User: The target is the signal recognition particle 9 kDa protein from Neognathae.

Target sequence: MPHYQAWEEFTRAAEKLYLADPMKVRVVLKYRHCDGNLCIKVTDDVACLLYRTDQAQDVKKIEKFHSQLMRLMVSKESRSAAMETD

Starting minibinder: SLERRVRRLAERYAREGGAYLVVFYENGDIDILSSLRAIRFLRNGGSPEEARRRFARDLRSFQ

Folding the sequences together gives this model.
Amino acid sequence: MPHYQAWEEFTRAAEKLYLADPMKVRVVLKYRHCDGNLCIKVTDDVACLLYRTDQAQDVKKIEKFHSQLMRLMVSKESRSAAMETD
Amino acid sequence: SLERRVRRLAERYAREGGAYLVVFYENGDIDILSSLRAIRFLRNGGSPEEARRRFARDLRSFQ
Repeated sequence: MPHYQAWEEFTRAAEKLYLADPMKVRVVLKYRHCDGNLCIKVTDDVACLLYRTDQAQDVKKIEKFHSQLMRLMVSKESRSAAMETD
Repeated sequence: SLERRVRRLAERYAREGGAYLVVFYENGDIDILSSLRAIRFLRNGGSPEEARRRFARDLRSFQ
């Protein structure tokens, strides 16, 4: 399971994963009290991509990425249906 | 703090319903499980109750 230290590498890998099959991609956020870490995981049930942080300032970019991924999912399906039939 | 920010985020997702399952554990752990398919279903006019039922398998934790 790839554990990315660089946010940009994580987001690039996650975008590639969802482009392969957007319908299989799930996102999970896990906060663990014992070590004070937030983990974002993206998976298609074969690969699992992971980014971990203990910094409160990272919550905003993680929330934004989650929202952007969801928006891309909706756009890709709509765009795929329209563009591919053209 | 990280915990406070994550808890606030989780509470917002819990209010949105349907596409999310949020678990608040007694020990302070928090899981936010999301279904991209459920979100698309809701945006296309689907109901939150039906989304929760249809996409329940997407809302499972994983290692």

All structures and binding changes here are computed predictions, with no measurement to confirm them.

Is S34V predicted to make the binder bind better? Its Ser34 pairs backbones with the target's Val27 and hydrogen-bonds to His66.

Model: Yes, predicted binding goes up, and this mutant becomes the template. Val34 keeps the strand pairing and packs against the target's Val27, while binder Tyr20 takes over the bond to His66. Valine probably helps because it favors strands and offers a nonpolar surface to a nonpolar neighbor.

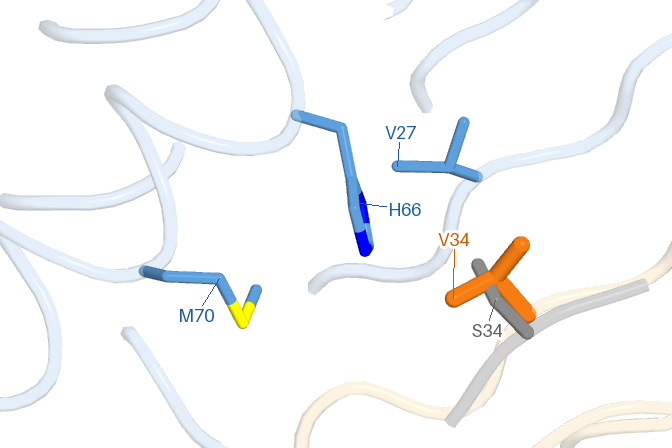
S34V is shown near the target's Val27, His66 and Met70, with the old side chain gray, the new one orange and target residues blue. In every panel, a dashed line is a polar contact in that particular model; the description keeps to bonds found in a majority of the models.

User: L36M: keep or toss? Leu36, in the binder's second helix, rests against the target's Tyr18 and Val25.

Model: Either. Predicted binding is about the same, so the template stays. Met36 retains both partners and reaches the target's Leu69, but binder Ile39 leaves Met70. One flexible hydrophobe seems to stand in for another.

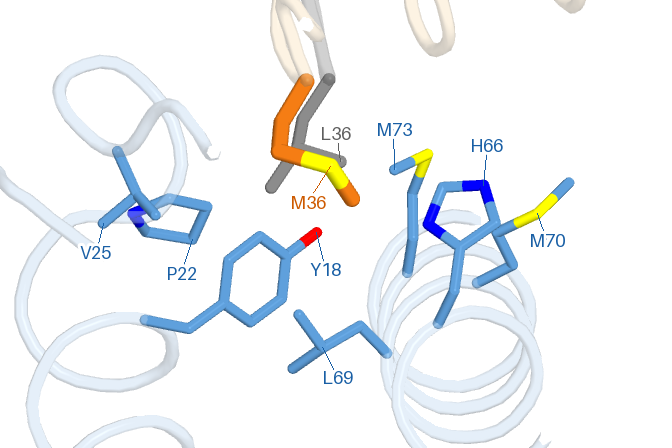
L36M is shown with the target's Tyr18, Val25 and Leu69.

User: What's the likely effect of L2Y/R5L/R37E/F62Q? Leu2 nestles among the target's Tyr31, Leu38 and Ala56, Arg5 touches Ala56 and Val59, and Arg37 touches Met23. Phe62 lies against a sheet patch including Arg26 and Val28.

Model: Likely a loss in predicted binding. Tyr2 hydrogen-bonds to the target's backbone but leaves Tyr31 and Leu38, Leu5 keeps only Val59, and Glu37 and Gln62 find no stable partner. Lost nonpolar packing is a plausible cause, though no mutation is tested alone.

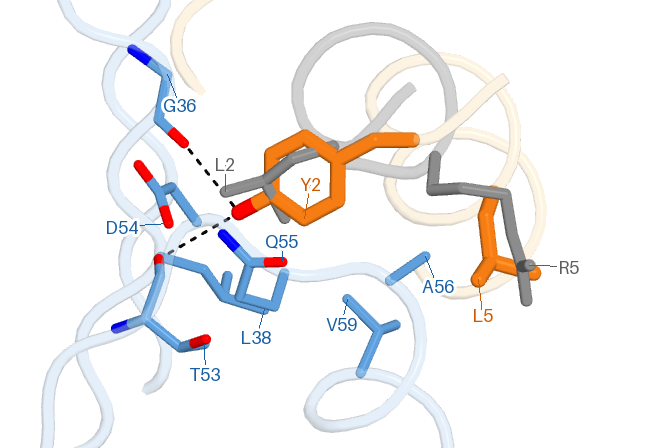
L2Y and R5L are shown with the target's Gly36, Leu38, Thr53, Ala56 and Val59.

User: Does D58P improve predicted binding? Asp58, in the binder's third helix, only grazes the target's Arg26.

Model: No, it is predicted to bind worse. Pro58 also just grazes Arg26, while binder Leu36 and Arg37 lose the target's Val25 and Met23. Proline may disturb the helix, and it removes a negative charge near an arginine.

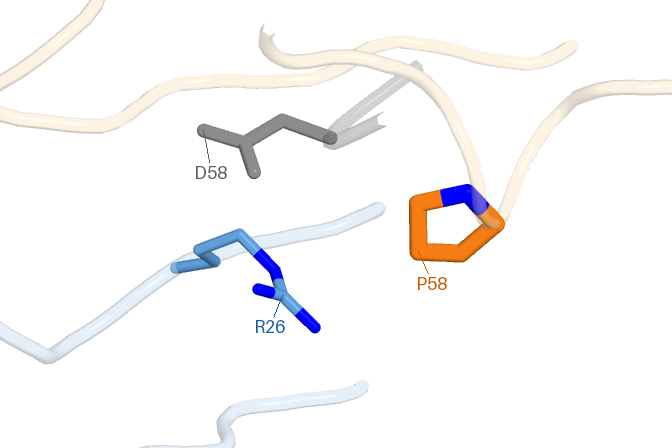
D58P is shown beside the target's Arg26, with the old binder laid onto the new pose.

User: Keep or toss L33F/R43A/D58M? Leu33 sits against the target's Val28, Arg43 leans on Val74, and Asp58 skims Arg26.

Model: Toss; computed binding worsens. Phe33 still meets Val28, but Ala43 hardly reaches Val74 and Met58 has no lasting contact. The binder's tail also loses hydrogen bonds to the target's Arg26 and Lys30. Both the shorter side chain at 43 and the missing acid at 58 could contribute.

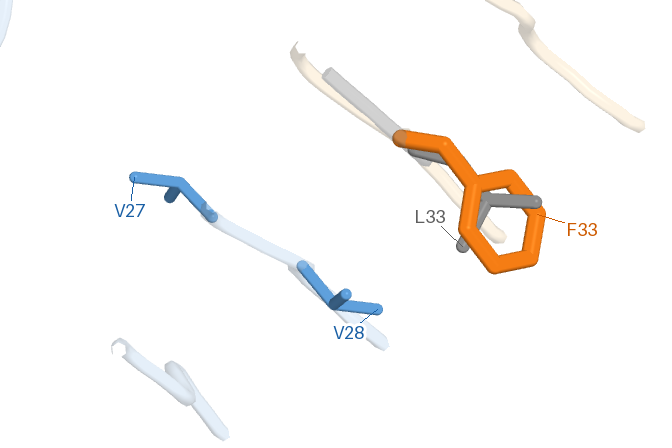
L33F is shown with the target's Val27 and Val28.

User: What should I expect from L9H/G28T/D29F/D31W? Leu9 touches the target's Glu63. On the binder's pairing strand, Asp29 contacts Arg32 and the His33 backbone, Gly28 brushes Tyr31 and His33, and Asp31 brushes Leu29 and Lys30.

Model: A large loss in binding is expected. The mutant has no reliable predicted placement, so its contacts cannot be read. Replacing acids with bulky aromatics beside the target's basic Lys30 and Arg32 could spoil the strand pairing, but the other mutations may matter too.

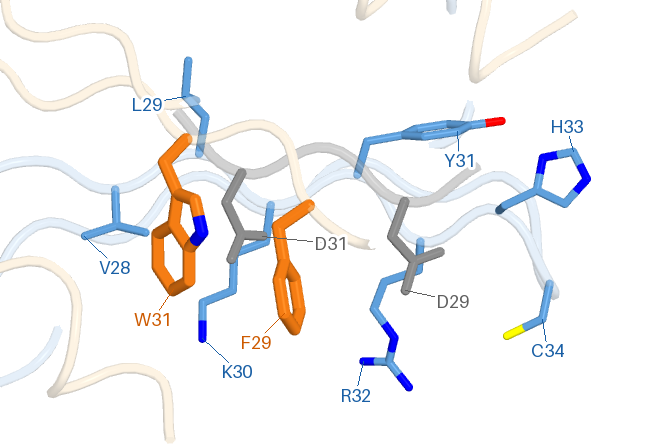
D29F and D31W are shown along the target's Lys30 to His33, with the mutant laid onto the earlier design's pose.

User: Is E3N/R40N/R60Y/S61W expected to bind better? Glu3 touches the target's Tyr31 and Arg40 touches Glu77. Arg60 contacts Arg26 and forms a salt bridge with Asp45, while Ser61 hydrogen-bonds to Lys30.

Model: No, modelled binding drops. Asn3 stays on Tyr31, Asn40 shifts to the target's Met73, Tyr60 disengages, and Trp61 lies against Arg26. Removing arginines near target acids, along with the tail's hydrogen bonds, may explain it.

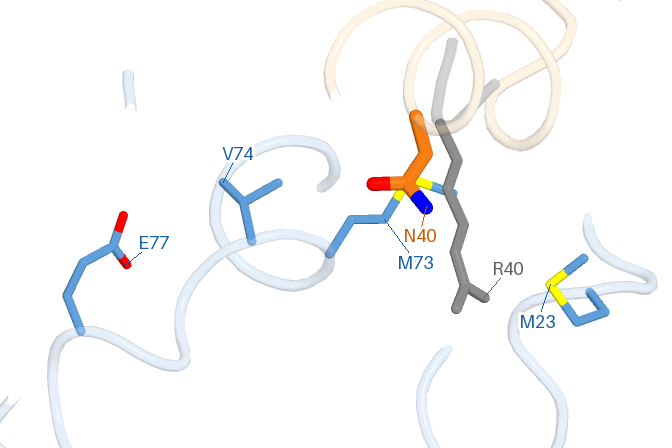
R40N is shown with the target's Met73 and Glu77.

User: And E3M alone, keep or toss? Glu3, in the binder's first helix, lies against the target's Tyr31.

Model: Either. Predicted binding hardly moves, and the template is unchanged. Met3 meets the same ring, suggesting that this contact does not depend on charge.

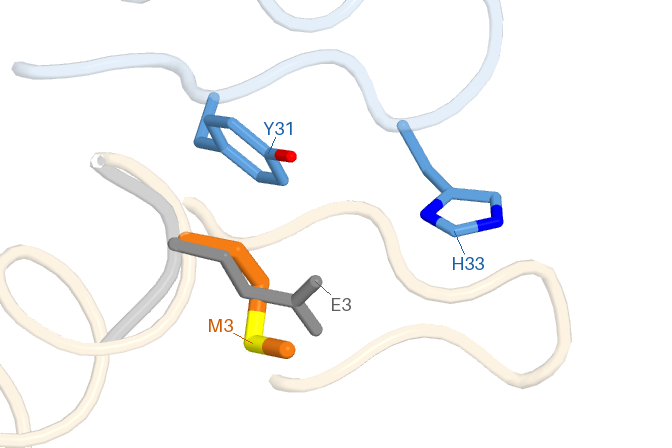
E3M is shown with the target's Tyr31 and His33.

User: What's the likely effect of N27D/L36V/R37E? Asn27, in a binder loop, barely reaches the target's His33. Leu36 touches Tyr18 and Val25, and Arg37 touches Met23.

Model: Likely a gain in computed binding, making this the new template. Asp27 rests against His33 and hydrogen-bonds to it through its own backbone. Val36 sits among the target's Met23, Met73, Lys76 and Glu77, while Glu37 only skims Met23. Binder Tyr13 and Tyr20 now bond to the target's Ser67. The smaller valine may let the second helix settle differently, but the credit belongs to the group.

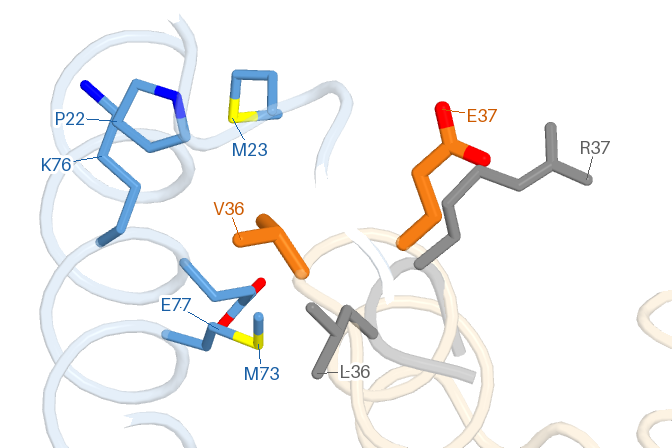
L36V and R37E are shown near the target's Met23, Met73, Lys76 and Glu77, with the old binder laid onto the new pose.

User: Does Y13R help? Tyr13, in the binder's first helix, hydrogen-bonds to the target's Ser67.

Model: No, predicted binding stays about the same, so it is not adopted. Arg13 keeps that bond and adds one to the backbone of the target's Glu63, but binder Tyr20 lets go of Ser67. The changes may cancel.

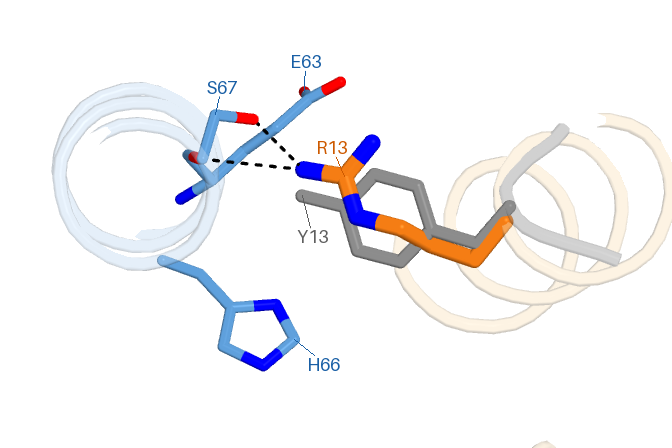
Y13R is shown with the target's Glu63, His66 and Ser67.

User: S1T/G28A/I39Q: keep or toss? Ser1 grazes the target's Ala56, and Gly28 grazes Tyr31 and His33. Ile39 packs against Met73, Val74 and Glu77.

Model: Toss; predicted binding falls sharply. Thr1 changes little and Ala28 presses on His33, while Gln39 scarcely reaches the target's helix. The binder's bonds to Ser67 vanish, as does Ile30's bond to the target's Arg32. Polar glutamine probably suits the Met73 and Val74 patch poorly, though alanine might also strain a backbone that favors glycine.

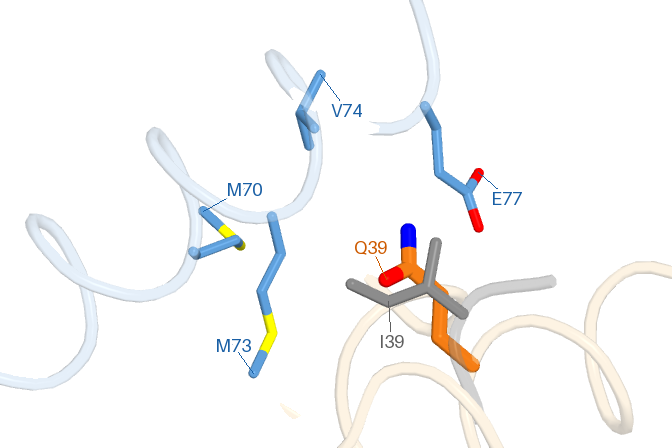
I39Q is shown with the target's Met73, Val74 and Glu77.

User: What would G18E/A19Y/S61P do? All are in binder loops. Ala19 touches the target's Met70, while Gly18 and Ser61 have no consistent contact.

Model: No real change in binding is expected, so the template stands. Tyr19 covers both Met70 and Val74 on the target, and Glu18 and Pro61 stay unengaged. The contacts do not explain why the extra packing brings no gain.

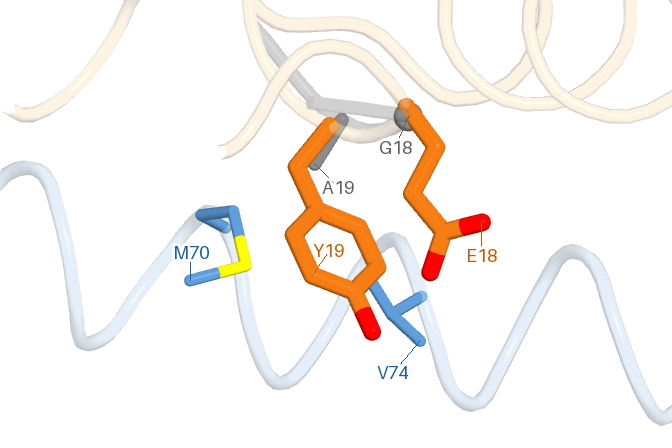
A19Y and G18E are shown with the target's Met70 and Val74.

User: Is R5E/Y13R/G18E/A19Y predicted to bind better? Arg5 touches the target's Val59 and bonds to the Ala56 backbone. Tyr13 bonds to Ser67, Ala19 touches Met70, and Gly18 has no partner.

Model: Yes, predicted binding rises, and this becomes the template. Arg13 forms a salt bridge with the target's Glu63 and hydrogen-bonds to its backbone, His66 and Ser67. Tyr19 spans Met70 and Val74, Glu18 remains free, and Glu5 keeps Val59, which binder Leu9 now also touches. Y13R was neutral alone, as was G18E/A19Y alongside S61P, so the gain may come from R5E or from the combination.

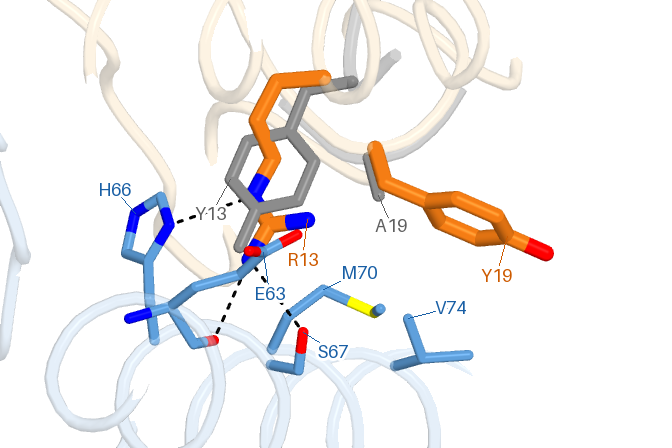
Y13R and A19Y are shown with the target's Glu63, His66, Ser67, Met70 and Val74.

User: Keep or toss Y19T/R40I/R43K/D58N? Tyr19 covers the target's Met70 and Val74. Arg40 forms a salt bridge with Glu84, and Arg43 with Glu77. Asp58 now pairs with Arg26 and contacts Val28 and Lys30.

Model: Toss; expected binding is far worse. Thr19 keeps only Met70, Ile40 and Lys43 touch Glu77 without salt bridges, and Asn58 disengages. Losing these charge pairs is a likely cause, and even the positive lysine does not reproduce arginine's bridge here.

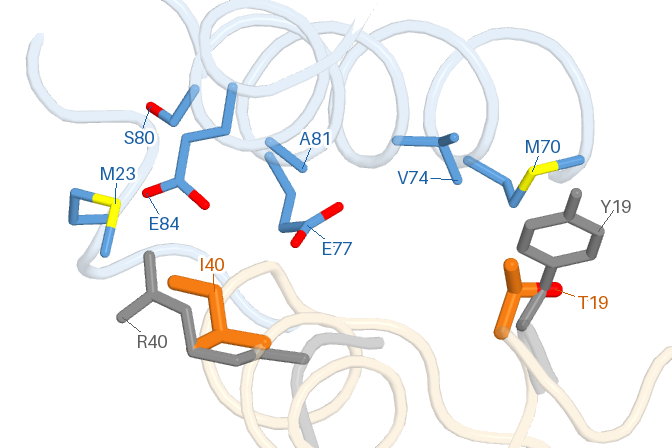
R40I and Y19T are shown with the target's Met70, Val74, Glu77 and Glu84.

User: What's the likely effect of Y19L/I30L/L33F/I39V? Tyr19 lies on the target's Met70 and Val74, and Ile30 makes backbone bonds with Tyr31 and Arg32. Leu33 skims Arg26 to Val28, and Ile39 touches Met73, Val74 and Glu77.

Model: Likely a large loss in modelled binding. Leu19 gives up Val74 and Val39 gives up Met73. Leu30 keeps its backbone bonds and adds packing on Tyr31, and Phe33 presses on Arg26 and Val28, while binder Asp58 loses its bond to Lys30. Thinner coverage of the target's helix may contribute, but the contacts hardly account for so large a drop.

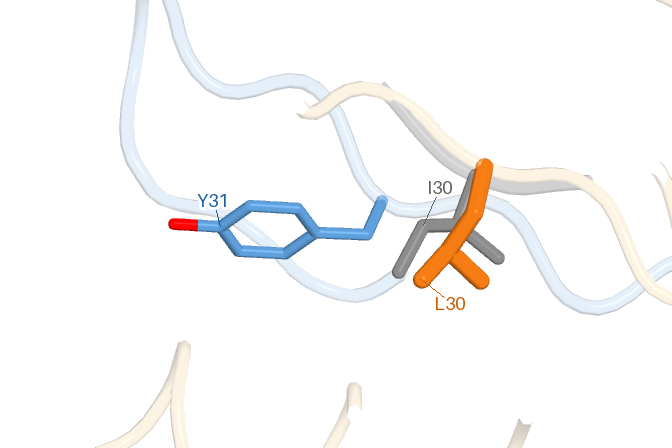
I30L is shown beside the target's Tyr31.

User: Does L2S/R13H/D29Q/R57W improve computed binding? Leu2 sits among the target's Tyr31, Asn37, Leu38, Asp54 and Ala56. Arg13 bonds to Glu63, His66 and Ser67, Asp29 to Arg32 and His33, and Arg57 to Asp45.

Model: No, it is predicted to bind far worse. Ser2 retains only Ala56, and His13, Gln29 and Trp57 barely graze the target. Hydrophobic packing and salt bridges disappear together, which probably explains the drop without singling out one mutation.

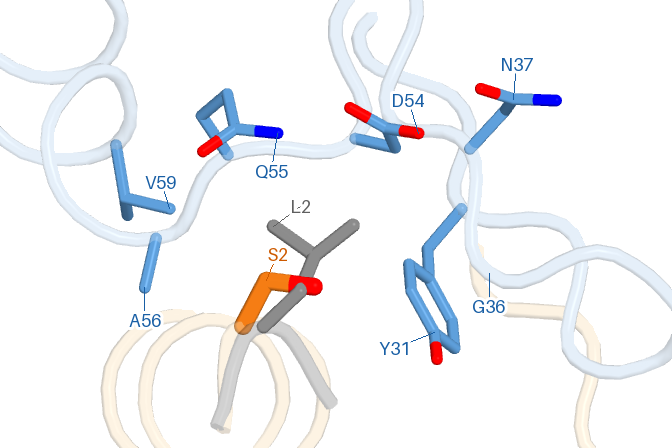
L2S is shown with the target's Tyr31, Asn37, Asp54 and Ala56.

User: Which design is best overall, and what does this target want?

Model: The best carries S34V, N27D/L36V/R37E and R5E/Y13R/G18E/A19Y. It is predicted to bind far better than the start, with a confidently modelled interface.

Final sequence: SLEREVRRLAERRAREGEYYLVVFYEDGDIDILVSVEAIRFLRNGGSPEEARRRFARDLRSFQ

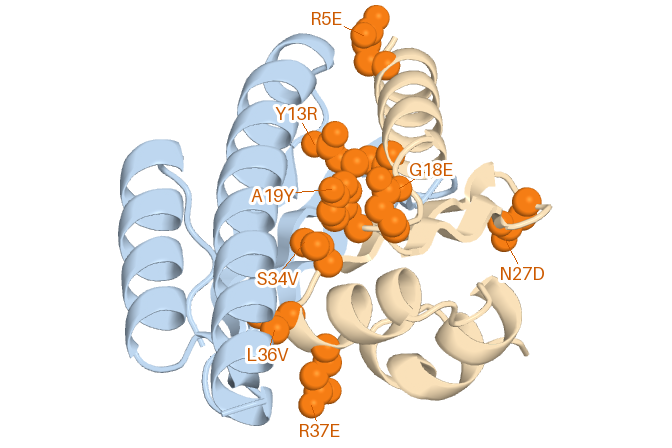
The whole final complex is shown with the target pale blue, the binder pale orange and side chains that differ from the start as orange spheres.

The predictions favor a binder strand that extends the target's sheet, with Ile30, Ile32 and Val34 pairing with the target's Tyr31, Leu29 and Val27. Valine at 34 is the only gain traced to a single mutation.

They also favor well-fitted nonpolar packing on either side. Binder Leu2 and Val6 meet the target's Tyr31 and Leu38, while Tyr19, Tyr20, Val36 and Ile39 cover the helix face bearing Met70, Met73 and Val74.

Around these, matching charges are favored. Binder Arg12 and Arg13 face the target's Glu63, Arg40 faces Glu84, Arg43 faces Glu77 and Arg57 faces Asp45. Binder Asp29 and Asp31 meet the target's Arg32, and Asp58 meets Arg26. Binder position 3 accepts either glutamate or methionine.

The predictions argue against proline at 58 and, less certainly because the mutations came in groups, against aromatics at 29 and 31, replacing Leu2, smaller or polar residues at 39, and breaking the salt bridges.